# Nanobody design against a bacterial radical SAM core domain-containing protein

Target sequence: MYANTRNILGKSLDELIQLREAGLGILYLGIESGDDELLTWMRKGATAAEMTEAGRKVTEAGIKLSVTVLLGIGGAGKSMEHARATGKLLSTIDPDYVGALTVMIVKGTPLYDLQQQGTFNLPSPFEILSELAEMLSHTEMTRGLFFANHASNYLPVRVRMPAERDEAVEMIRKFVSEGDVSSLKPEGIRRL

Starting nanobody (VHH): QVQLVETGGGSVQAGDSLTLSCAASERISSFDEIGWYRQVPGKEREPVAALETDFDFTNYADSVEGRFTISRDNAKNTMYLRMSSLKPEDTAVYYCAARRWFGSFSAEVYWGQGTQVTVSS

Structure prediction before any mutation:
């Protein structure tokens, strides 16, 4: 079931438990970023604190929680700040699944116009990978998967948390430091 | 060798529903992910739907979200794609796929042979 932060906050814990007992096993929540300035800019309609409260209520009710975050949404200028704030938010929520998607600038969208005007600079592929590594390094999950294999991502990554986190961060950073563009996923080849 | 065999393709009218099946030669739970892709002649194969098998989390392409549903039946070693509100743009060869990860950065993908879906206006 897909939900937003306002829907979840409008329910008591007992109501969520009743939904779980009636068969609601999984809830999907878009987070995008843990940085309140970015959340305001993208008009998310929720703060990091509100999303934290909503996510923790879902997991307290015993419902599996899948969340989505956006790589690159802070542009080159806020890349690391976005990564750290989002990793901290994810740690507080402790979801069962994180899907990290790379922002794609599509012709005819507001983000495309901002890039053409020079007011938004999408991070380079290696900067996106550095952002992913930074986010992951700040993410504490007691169980579950951190997934960055959506078709928009440049390097498919599947991390079993917590056991594989530190090795994955080290490997991504090593990959970036070696600077081998030939290892990146071409735009014409997409994976789920 | 892993074998995946799609069935259930065919010709339908716009607005119709159709369910594709994919039988696997191994337990569905032995894969880390299962999914459906589609390909229009002359274009690259594109993802449609995926399911992560440890937690049953799903992902859908924007063009099919709300209309298509991926599911599985572990007892039958079969995955499904239920397609509703079909559009002519959904016309393609549909492939089931399964993925097994080897560490965090390497995966092997197994493909079916494909089944044609044709949607007339």
């Amino acid at each position: 079931m897909y939900a937003n932060t306002r829907n979840i906050l409008g329910k008591s814990l007992d109501e969520l438990i009743q939904l779980r007992e009636a068969g609601l096993g999984i809830l999907y929540l878009g987070i995008e970023s843990g940085d309140d300035e970015l959340l305001t800019w993208m008009r998310k309609g929720a703060t990091a604190a509100e999303m934290t409260e909503a996510g923790r209520k879902v997991t307290e009710a015993g419902i599996k929680l899948s969340v989505t975050v956006l790589l690159g949404i802070g542009g080159a200028g806020k890349s690391m700040e976005h990564a750290r704030a989002t990793g901290k938010l994810l740690s507080t929520i402790d979801p069962d699944y994180v899907g990290a998607l790379t922002v794609m600038i599509v012709k005819g969208t507001p983000l495309y116009d901002l890039q053409q005007q020079g007011t938004f600079n999408l991070p380079s592929p290696f900067e996106i990978l550095s952002e992913l590594a930074e986010m992951l390094s700040h993410t504490e999950m007691t169980r579950g998967l951190f997934f960055a294999n959506h078709a928009s991502n440049y390097l498919p990554v599947r991390v079993r948390m917590p056991a594989e986190r530190d090795e994955a961060v080290e490997m991504i950073r090593k990959f970036v430091s070696e600077g081998d563009v030939s290892s990146l996923k071409p735009e014409g080849i997409r994976r789920l | 060798q892993v074998q995946l065999v799609e069935t259930g393709g065919g010709s339908v009218q716009a607005g119709d529903s159709l369910t594709l099946s994919c039988a696997a030669s191994e337990r569905i739970s032995s894969f880390d992910e299962i999914g459906w892709y589609r390909q229009v002649p002359g274009k690259e194969r594109e993802p449609v739907a995926a399911l992560e098998t440890d937690f049953d989390f799903t992902n859908y392409a924007d063009s099919v979200e709300g209309r298509f549903t991926i599911s599985r039946d572990n007892a039958k070693n079969t995955m499904y794609l239920r397609m509703s509100s079909l559009k002519p743009e959904d016309t393609a060869v549909y492939y089931c796929a399964a993925r097994r990860w080897f560490g965090s950065f390497s995966a092997e993908v197994y493909w079916g042979q494909g089944t044609q879906v044709t949607v007339s206006s």

The site spans strands, loops and a helix of the target. Its residues I26, Y28, Y97, L145 and F147 offer hydrophobic and aromatic surface, R158 and R160 supply positive charge, and L155, V157, A168, M171 and I172 form a nonpolar patch. The nanobody starts with CDR2 against the first group, acidic side chains at the arginines, and CDR3 on the patch.

All structures and binding effects here are computed, so however plausible they look, they remain unmeasured predictions. Each chain is numbered sequentially, without an antibody numbering scheme. Mutations are always in the nanobody, and each round modifies the running best and is compared with it.

## Round 1: F55A

F55, in CDR2, lies against the target's G144 and L145, and the mutation cuts it back to a methyl group. The variant is inferior by the score and is dropped. No reliable pose emerges, which suggests that the starting arrangement depends on the ring's nonpolar contact.

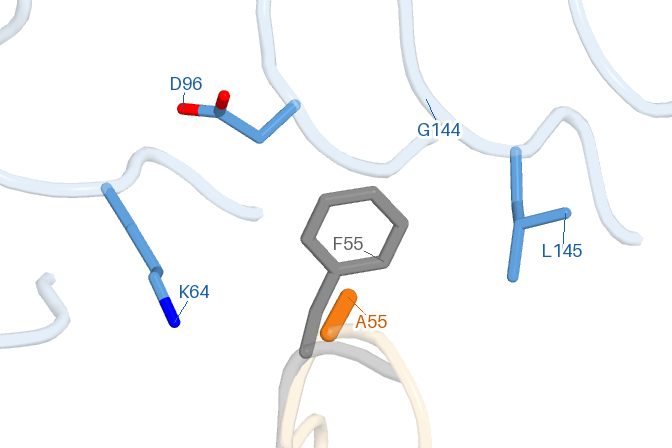
F55A overlaid on the earlier pose near target G144 and L145, with the old side chain in gray, the new one in orange and target residues in blue. Each close-up shows one of several predicted models, with close polar atoms joined by dashes; the text goes by what most predictions agree on, which may be fewer bonds.

## Round 2: D54Y/F55G/D56T

Three consecutive CDR2 residues change. D54 forms salt bridges with the target's R158 and R160, F55 rests on G144 and L145, and D56 grazes I26 and Y28. By the score the combination is inferior, so the starting design stays. Its placement is uncertain. Losing an acid beside two arginines and losing the ring could both contribute.

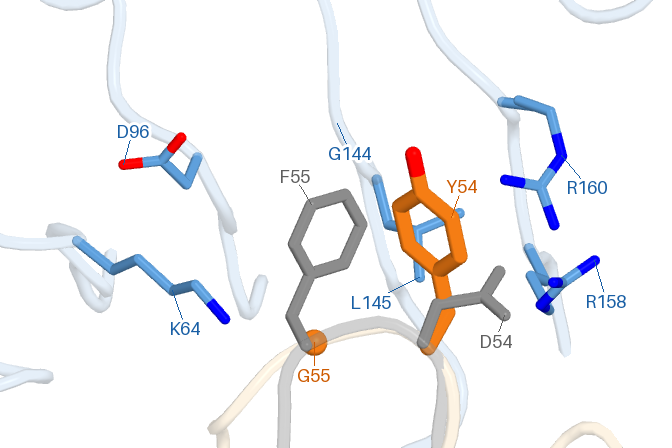
D54Y and F55G superposed on the earlier pose, with target G144, L145, R158 and R160.

## Round 3: W101F

W101, in CDR3, packs against the target's N149, P156, V157 and R158. Phenylalanine in its place proves inferior by the score and is not kept. The model cannot settle on a pose; in this version of the loop, the smaller ring may cover too little surface.

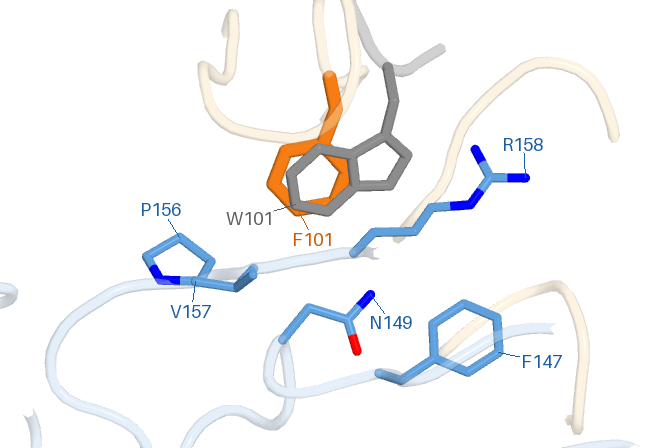
W101F beside target F147, N149, P156, V157 and R158.

## Round 4: D54E

This mutation lengthens the CDR2 acid that pairs with the target's R158 and R160 by one methylene. The result is superior by the score and becomes the running best. E54 bridges to R160 alone, so the gain does not come from extra pairings. The longer side chain may meet that arginine at a more comfortable geometry.

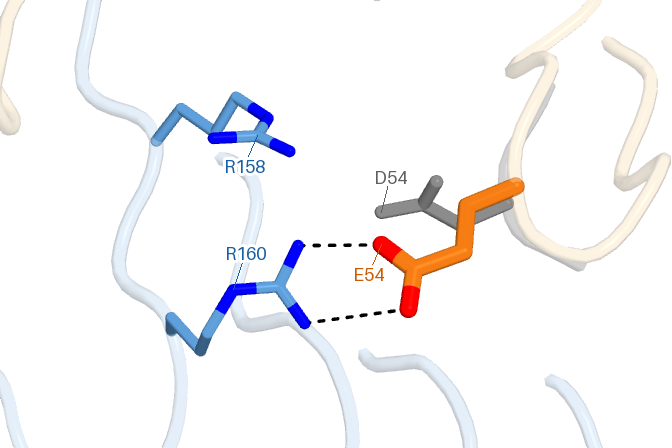
D54E with target R158 and R160.

## Round 5: F105L

F105, in CDR3, sits on the target's nonpolar patch of L155, V157, A168, M171 and I172. Leucine there is far inferior by the score, and the running best is unchanged. No dependable pose is found. With the rest of the loop as it is, leucine perhaps cannot reach the surface that the ring covers.

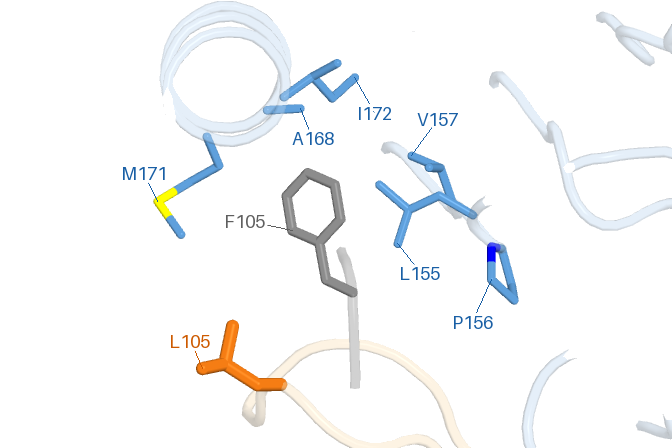
F105L placed on the earlier pose, among target L155, V157, A168, M171 and I172.

## Round 6: W101F/S104P/F105L

All three sites are in CDR3. W101 contacts the target's N149 and P156 to R158, and F105 covers the nonpolar patch. S104 hydrogen-bonds to E164 and, through both side chain and backbone, to the backbone of R158. Together the mutations are superior by the score, and all are carried forward.

P104 keeps the backbone-to-backbone bond with R158 and packs on the target helix at E167, A168 and M171. F101 trades target N149 for F147, L105 holds the patch except for L155, and E54 now pairs with R158 too. W101F and F105L each did worse alone, so proline may shape the loop to suit the smaller side chains, though its effect is not isolated.

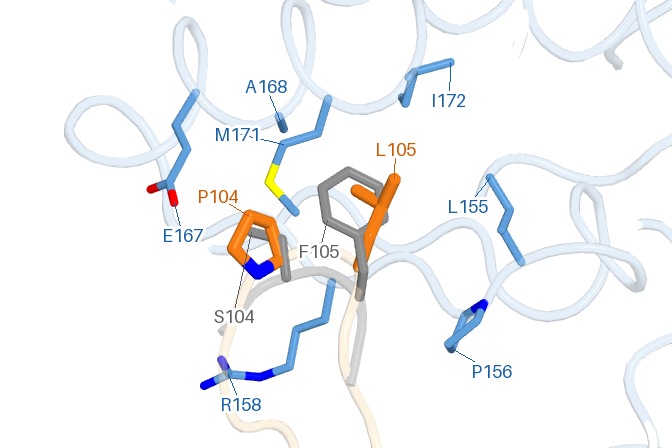
S104P and F105L with target R158, E167, A168, M171 and I172.

## Round 7: D32E/F57H/P104W

D32, in CDR1, forms a salt bridge with the target's R158. F57, in CDR2, packs on I26, K64, S66, D96 and Y97, while P104 touches R158 and the helix. This set is far inferior by the score and is discarded. It has no convincing pose. A bulky tryptophan could crowd the helix, but the longer acid or the more polar ring at 57 may also be responsible.

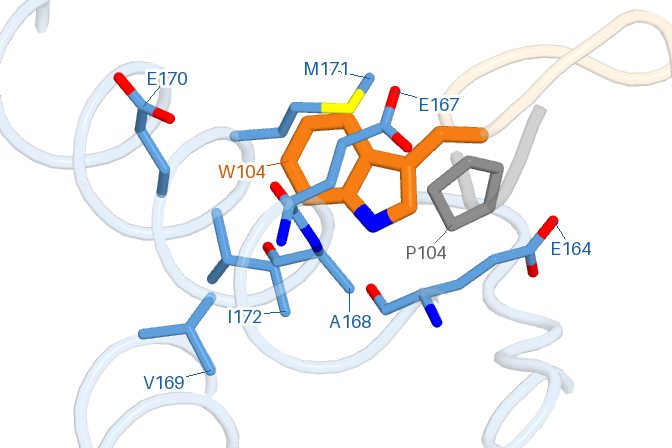
P104W overlaid on the earlier pose, by target E164, E167, A168 and M171.

## Round 8: F55A/F101W/V109I

F55 now touches only the target's L145, and F101 lies on F147, P156, V157 and R158. V109, in CDR3, has no lasting target contact. The score rates the triple mutant far superior, making it the running best.

The pose shifts. A55 packs on target Y97 and F147, and its backbone hydrogen-bonds to Y28. E54 adds a hydrogen bond to Y97 and packing on Y97 and L145. W101 touches P156 to R158, and I109 still makes no steady contact. A small residue at 55 plausibly lets CDR2 settle against the aromatic surface. Since F55A alone was inferior in round 1, any such benefit seems to need other mutations.

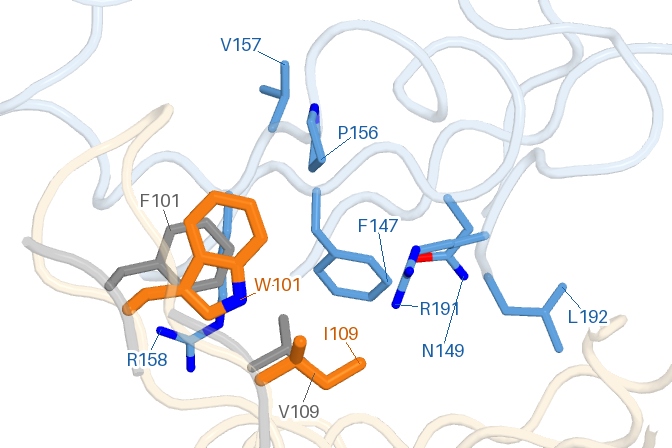
F101W and V109I, with target F147, P156, V157, R158 and R191.

## Round 9: E54Y/F57T/L105M

E54 engages the target's Y97, L145, R158 and R160. F57 now rests on Y28, T68 and F147, and L105 on L155, V157, M171 and I172. Replacing all three gives a design far inferior by the score, which is set aside. Its pose is unresolved. Salt bridges, an aromatic ring and a branched side chain are removed at once, so their costs cannot be separated.

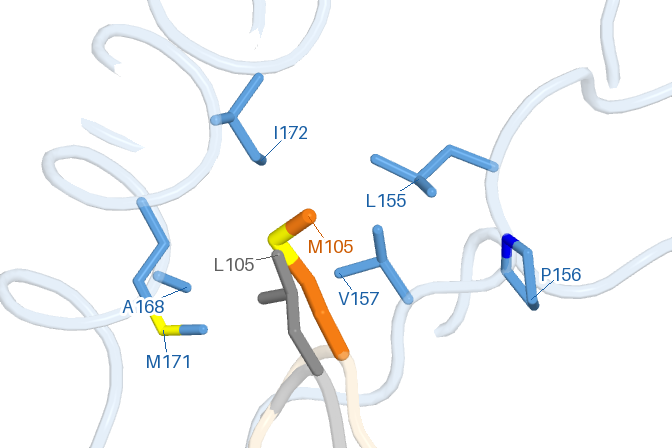
L105M with target L155, V157, A168, M171 and I172.

## Round 10: A55D

A55 packs on the target's Y97 and F147 and makes a backbone hydrogen bond to Y28. Aspartate is inferior by the score, so alanine stays. D55 finds a salt bridge with target K64 and a hydrogen bond to Y97, but the pose moves. The nanobody's D32 loses R158, and E54 loses its bond to Y97. Although E33 gains salt bridges with target R158 and R191, the new polar contacts apparently do not repay what is lost.

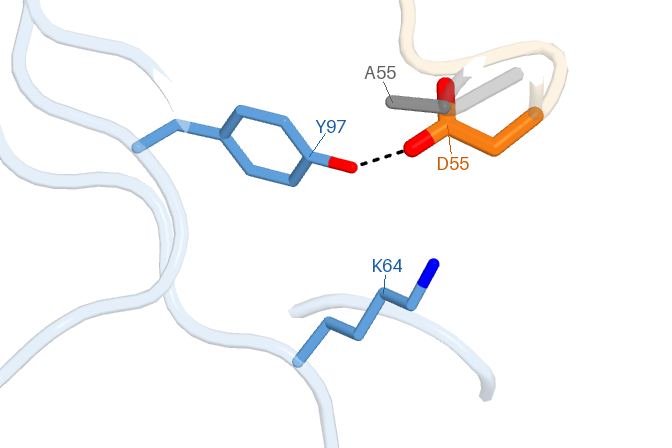
A55D near target K64 and Y97, with the old binder superposed on the new pose.

## Round 11: A55V

The same alanine, set against the target's Y28, Y97 and F147, gains two methyl groups. By the score this is far inferior, and it is not adopted. V55 touches only Y97, and the backbone bonds from nanobody positions 55 and 56 to Y28 both disappear. The branched side chain probably holds CDR2 too far from the surface.

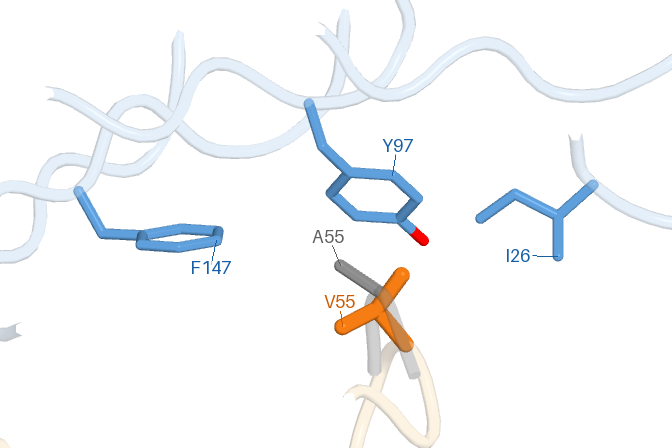
A55V with target I26, Y97 and F147.

## Round 12: W101F

W101 lies on the target's P156, V157 and R158. Phenylalanine comes out superior by the score and joins the running best. F101 keeps P156 and R158 and loses V157, so the contacts do not explain the gain. The contrast with round 3 suggests that the preferred ring size depends on the surrounding residues. This design differs from that of round 6 only by F55A/V109I, so that pair gives a predicted gain without tryptophan.

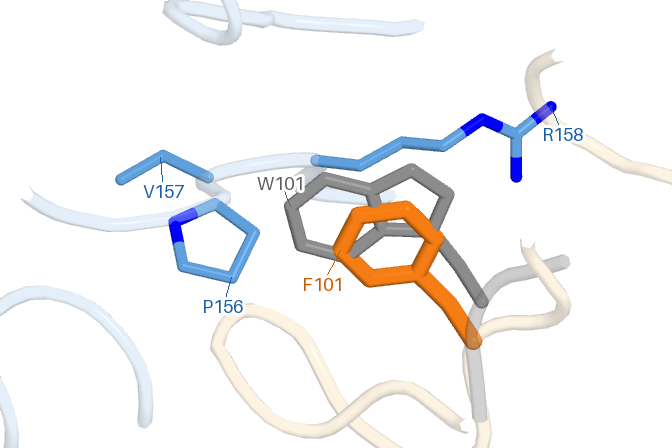
W101F against target P156, V157 and R158.

## Round 13: D56N

D56, in CDR2, hydrogen-bonds to the target's Y28 through its backbone. Swapping the acid for an amide leaves the score about level, and D56 is retained. N56 makes the same bond, and the nanobody's N59 picks up packing on target L101. The charge at 56 seems to matter little, as expected for a main-chain contact.

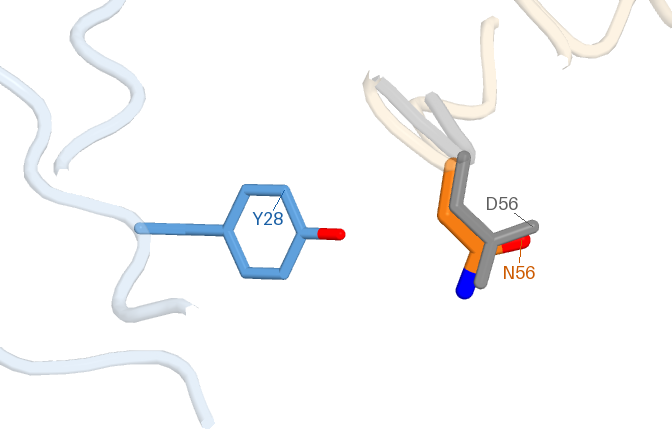
D56N next to target Y28.

## Round 14: A107P

A107, in CDR3, makes no consistent contact with the target in the running best. The proline variant is far inferior by the score and is rejected. It yields no trustworthy pose. Proline restricts the backbone and removes an amide hydrogen, which at this position may distort the loop that presents F101, P104 and L105.

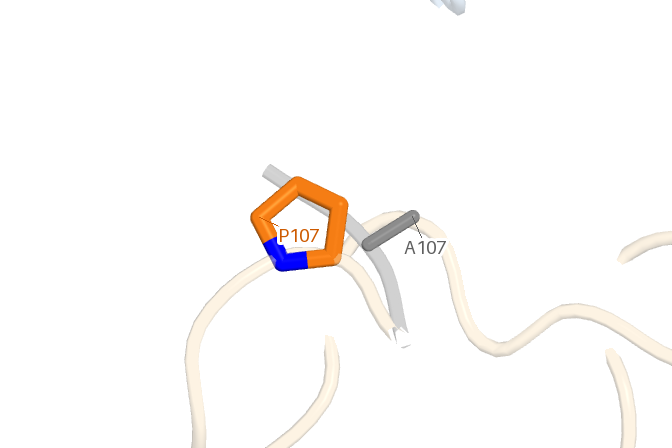
A107P overlaid on the earlier pose, with no target residue near enough to draw.

## Round 15: R99K

R99, in CDR3, only brushes the target's P156 and R191. With lysine the score is essentially unchanged, and the running best keeps arginine. K99 has no steady target contact, consistent with a position that contributes little directly to the interface.

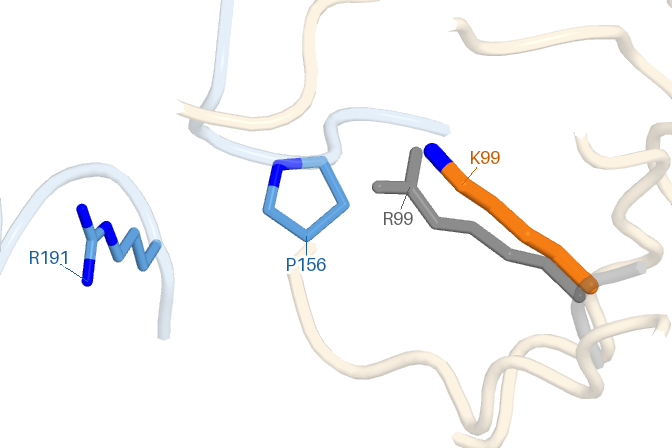
R99K with target P156 and R191.

## Round 16: G103S

G103, in CDR3, makes only glancing contact with the target's R158. Serine here is far inferior by the score, so glycine remains. No pose can be assigned with confidence. The turn before P104 may need backbone angles that favor glycine, or may lack room for a side chain.

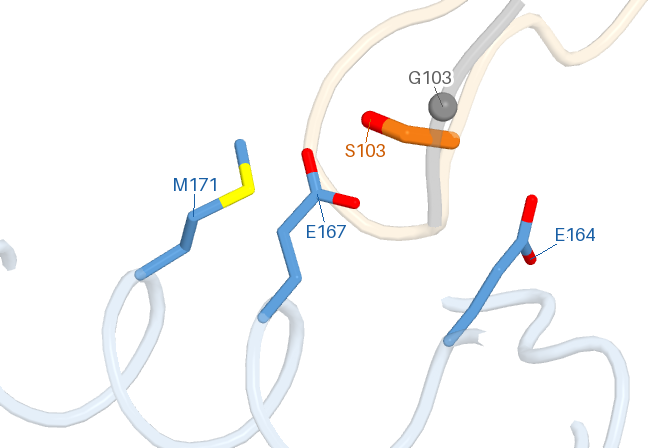
G103S placed on the earlier pose, near target E164, E167 and M171.

## Round 17: A55W/P104M/L105V

A55 contacts the target's Y28, Y97 and F147. P104 bonds to the R158 backbone and packs on V159, E164, E167, A168 and M171, while L105 covers the nonpolar patch. The score places this combination far inferior, and none of it is kept. The pose is again uncertain. Tryptophan is probably too large where even valine disrupts contacts, but the CDR3 mutations could also cost rigidity and reach.

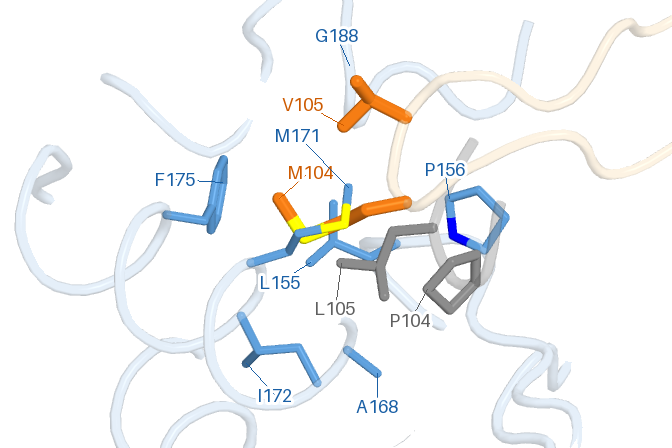
P104M and L105V superposed on the earlier pose, with target L155, A168, M171 and I172.

## The final design

The overall best is the design from round 12, carrying D54E/F55A/W101F/S104P/F105L/V109I. It is far superior to the start by the score, and its interface is predicted with confidence.

Final nanobody: QVQLVETGGGSVQAGDSLTLSCAASERISSFDEIGWYRQVPGKEREPVAALETEADFTNYADSVEGRFTISRDNAKNTMYLRMSSLKPEDTAVYYCAARRFFGPLSAEIYWGQGTQVTVSS

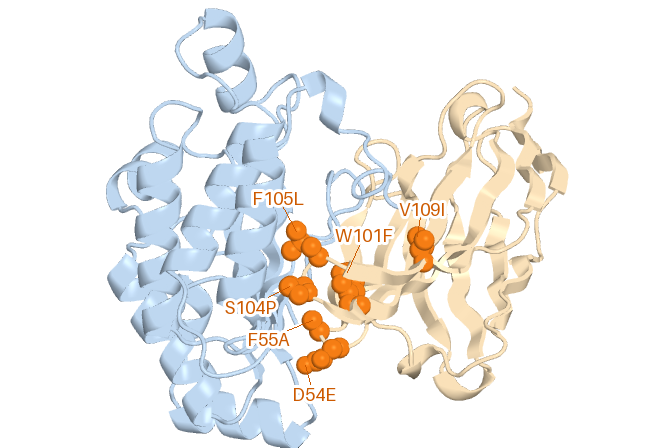
The final complex, with the target in pale blue, the nanobody in pale orange and side chains that differ from the start as orange spheres.

## What this target wants from a binder

The predictions favor acidic side chains facing the target's R158 and R160. The nanobody's D32, E52 and E54 all pair with R158, and E54 also reaches R160. On the target's aromatic surface, the final pose favors alanine at 55, which appears to let the backbone at 55 and 56 bond to Y28. Beside them, F57 packs on target Y28, L101 and F147, though it was never mutated alone.

In CDR3, the predictions favor an aromatic ring at 101 on the target's P156 and R158, glycine at 103, and P104 with L105 against the helix and nonpolar patch. The conservative swaps at 56 and 99 make little difference.

The computed results argue against valine or aspartate at 55, serine at 103 and proline at 107. They also discourage judging a mutation in only one background: F55A, W101F and F105L are each inferior when first tried alone, yet all belong to the best predicted design.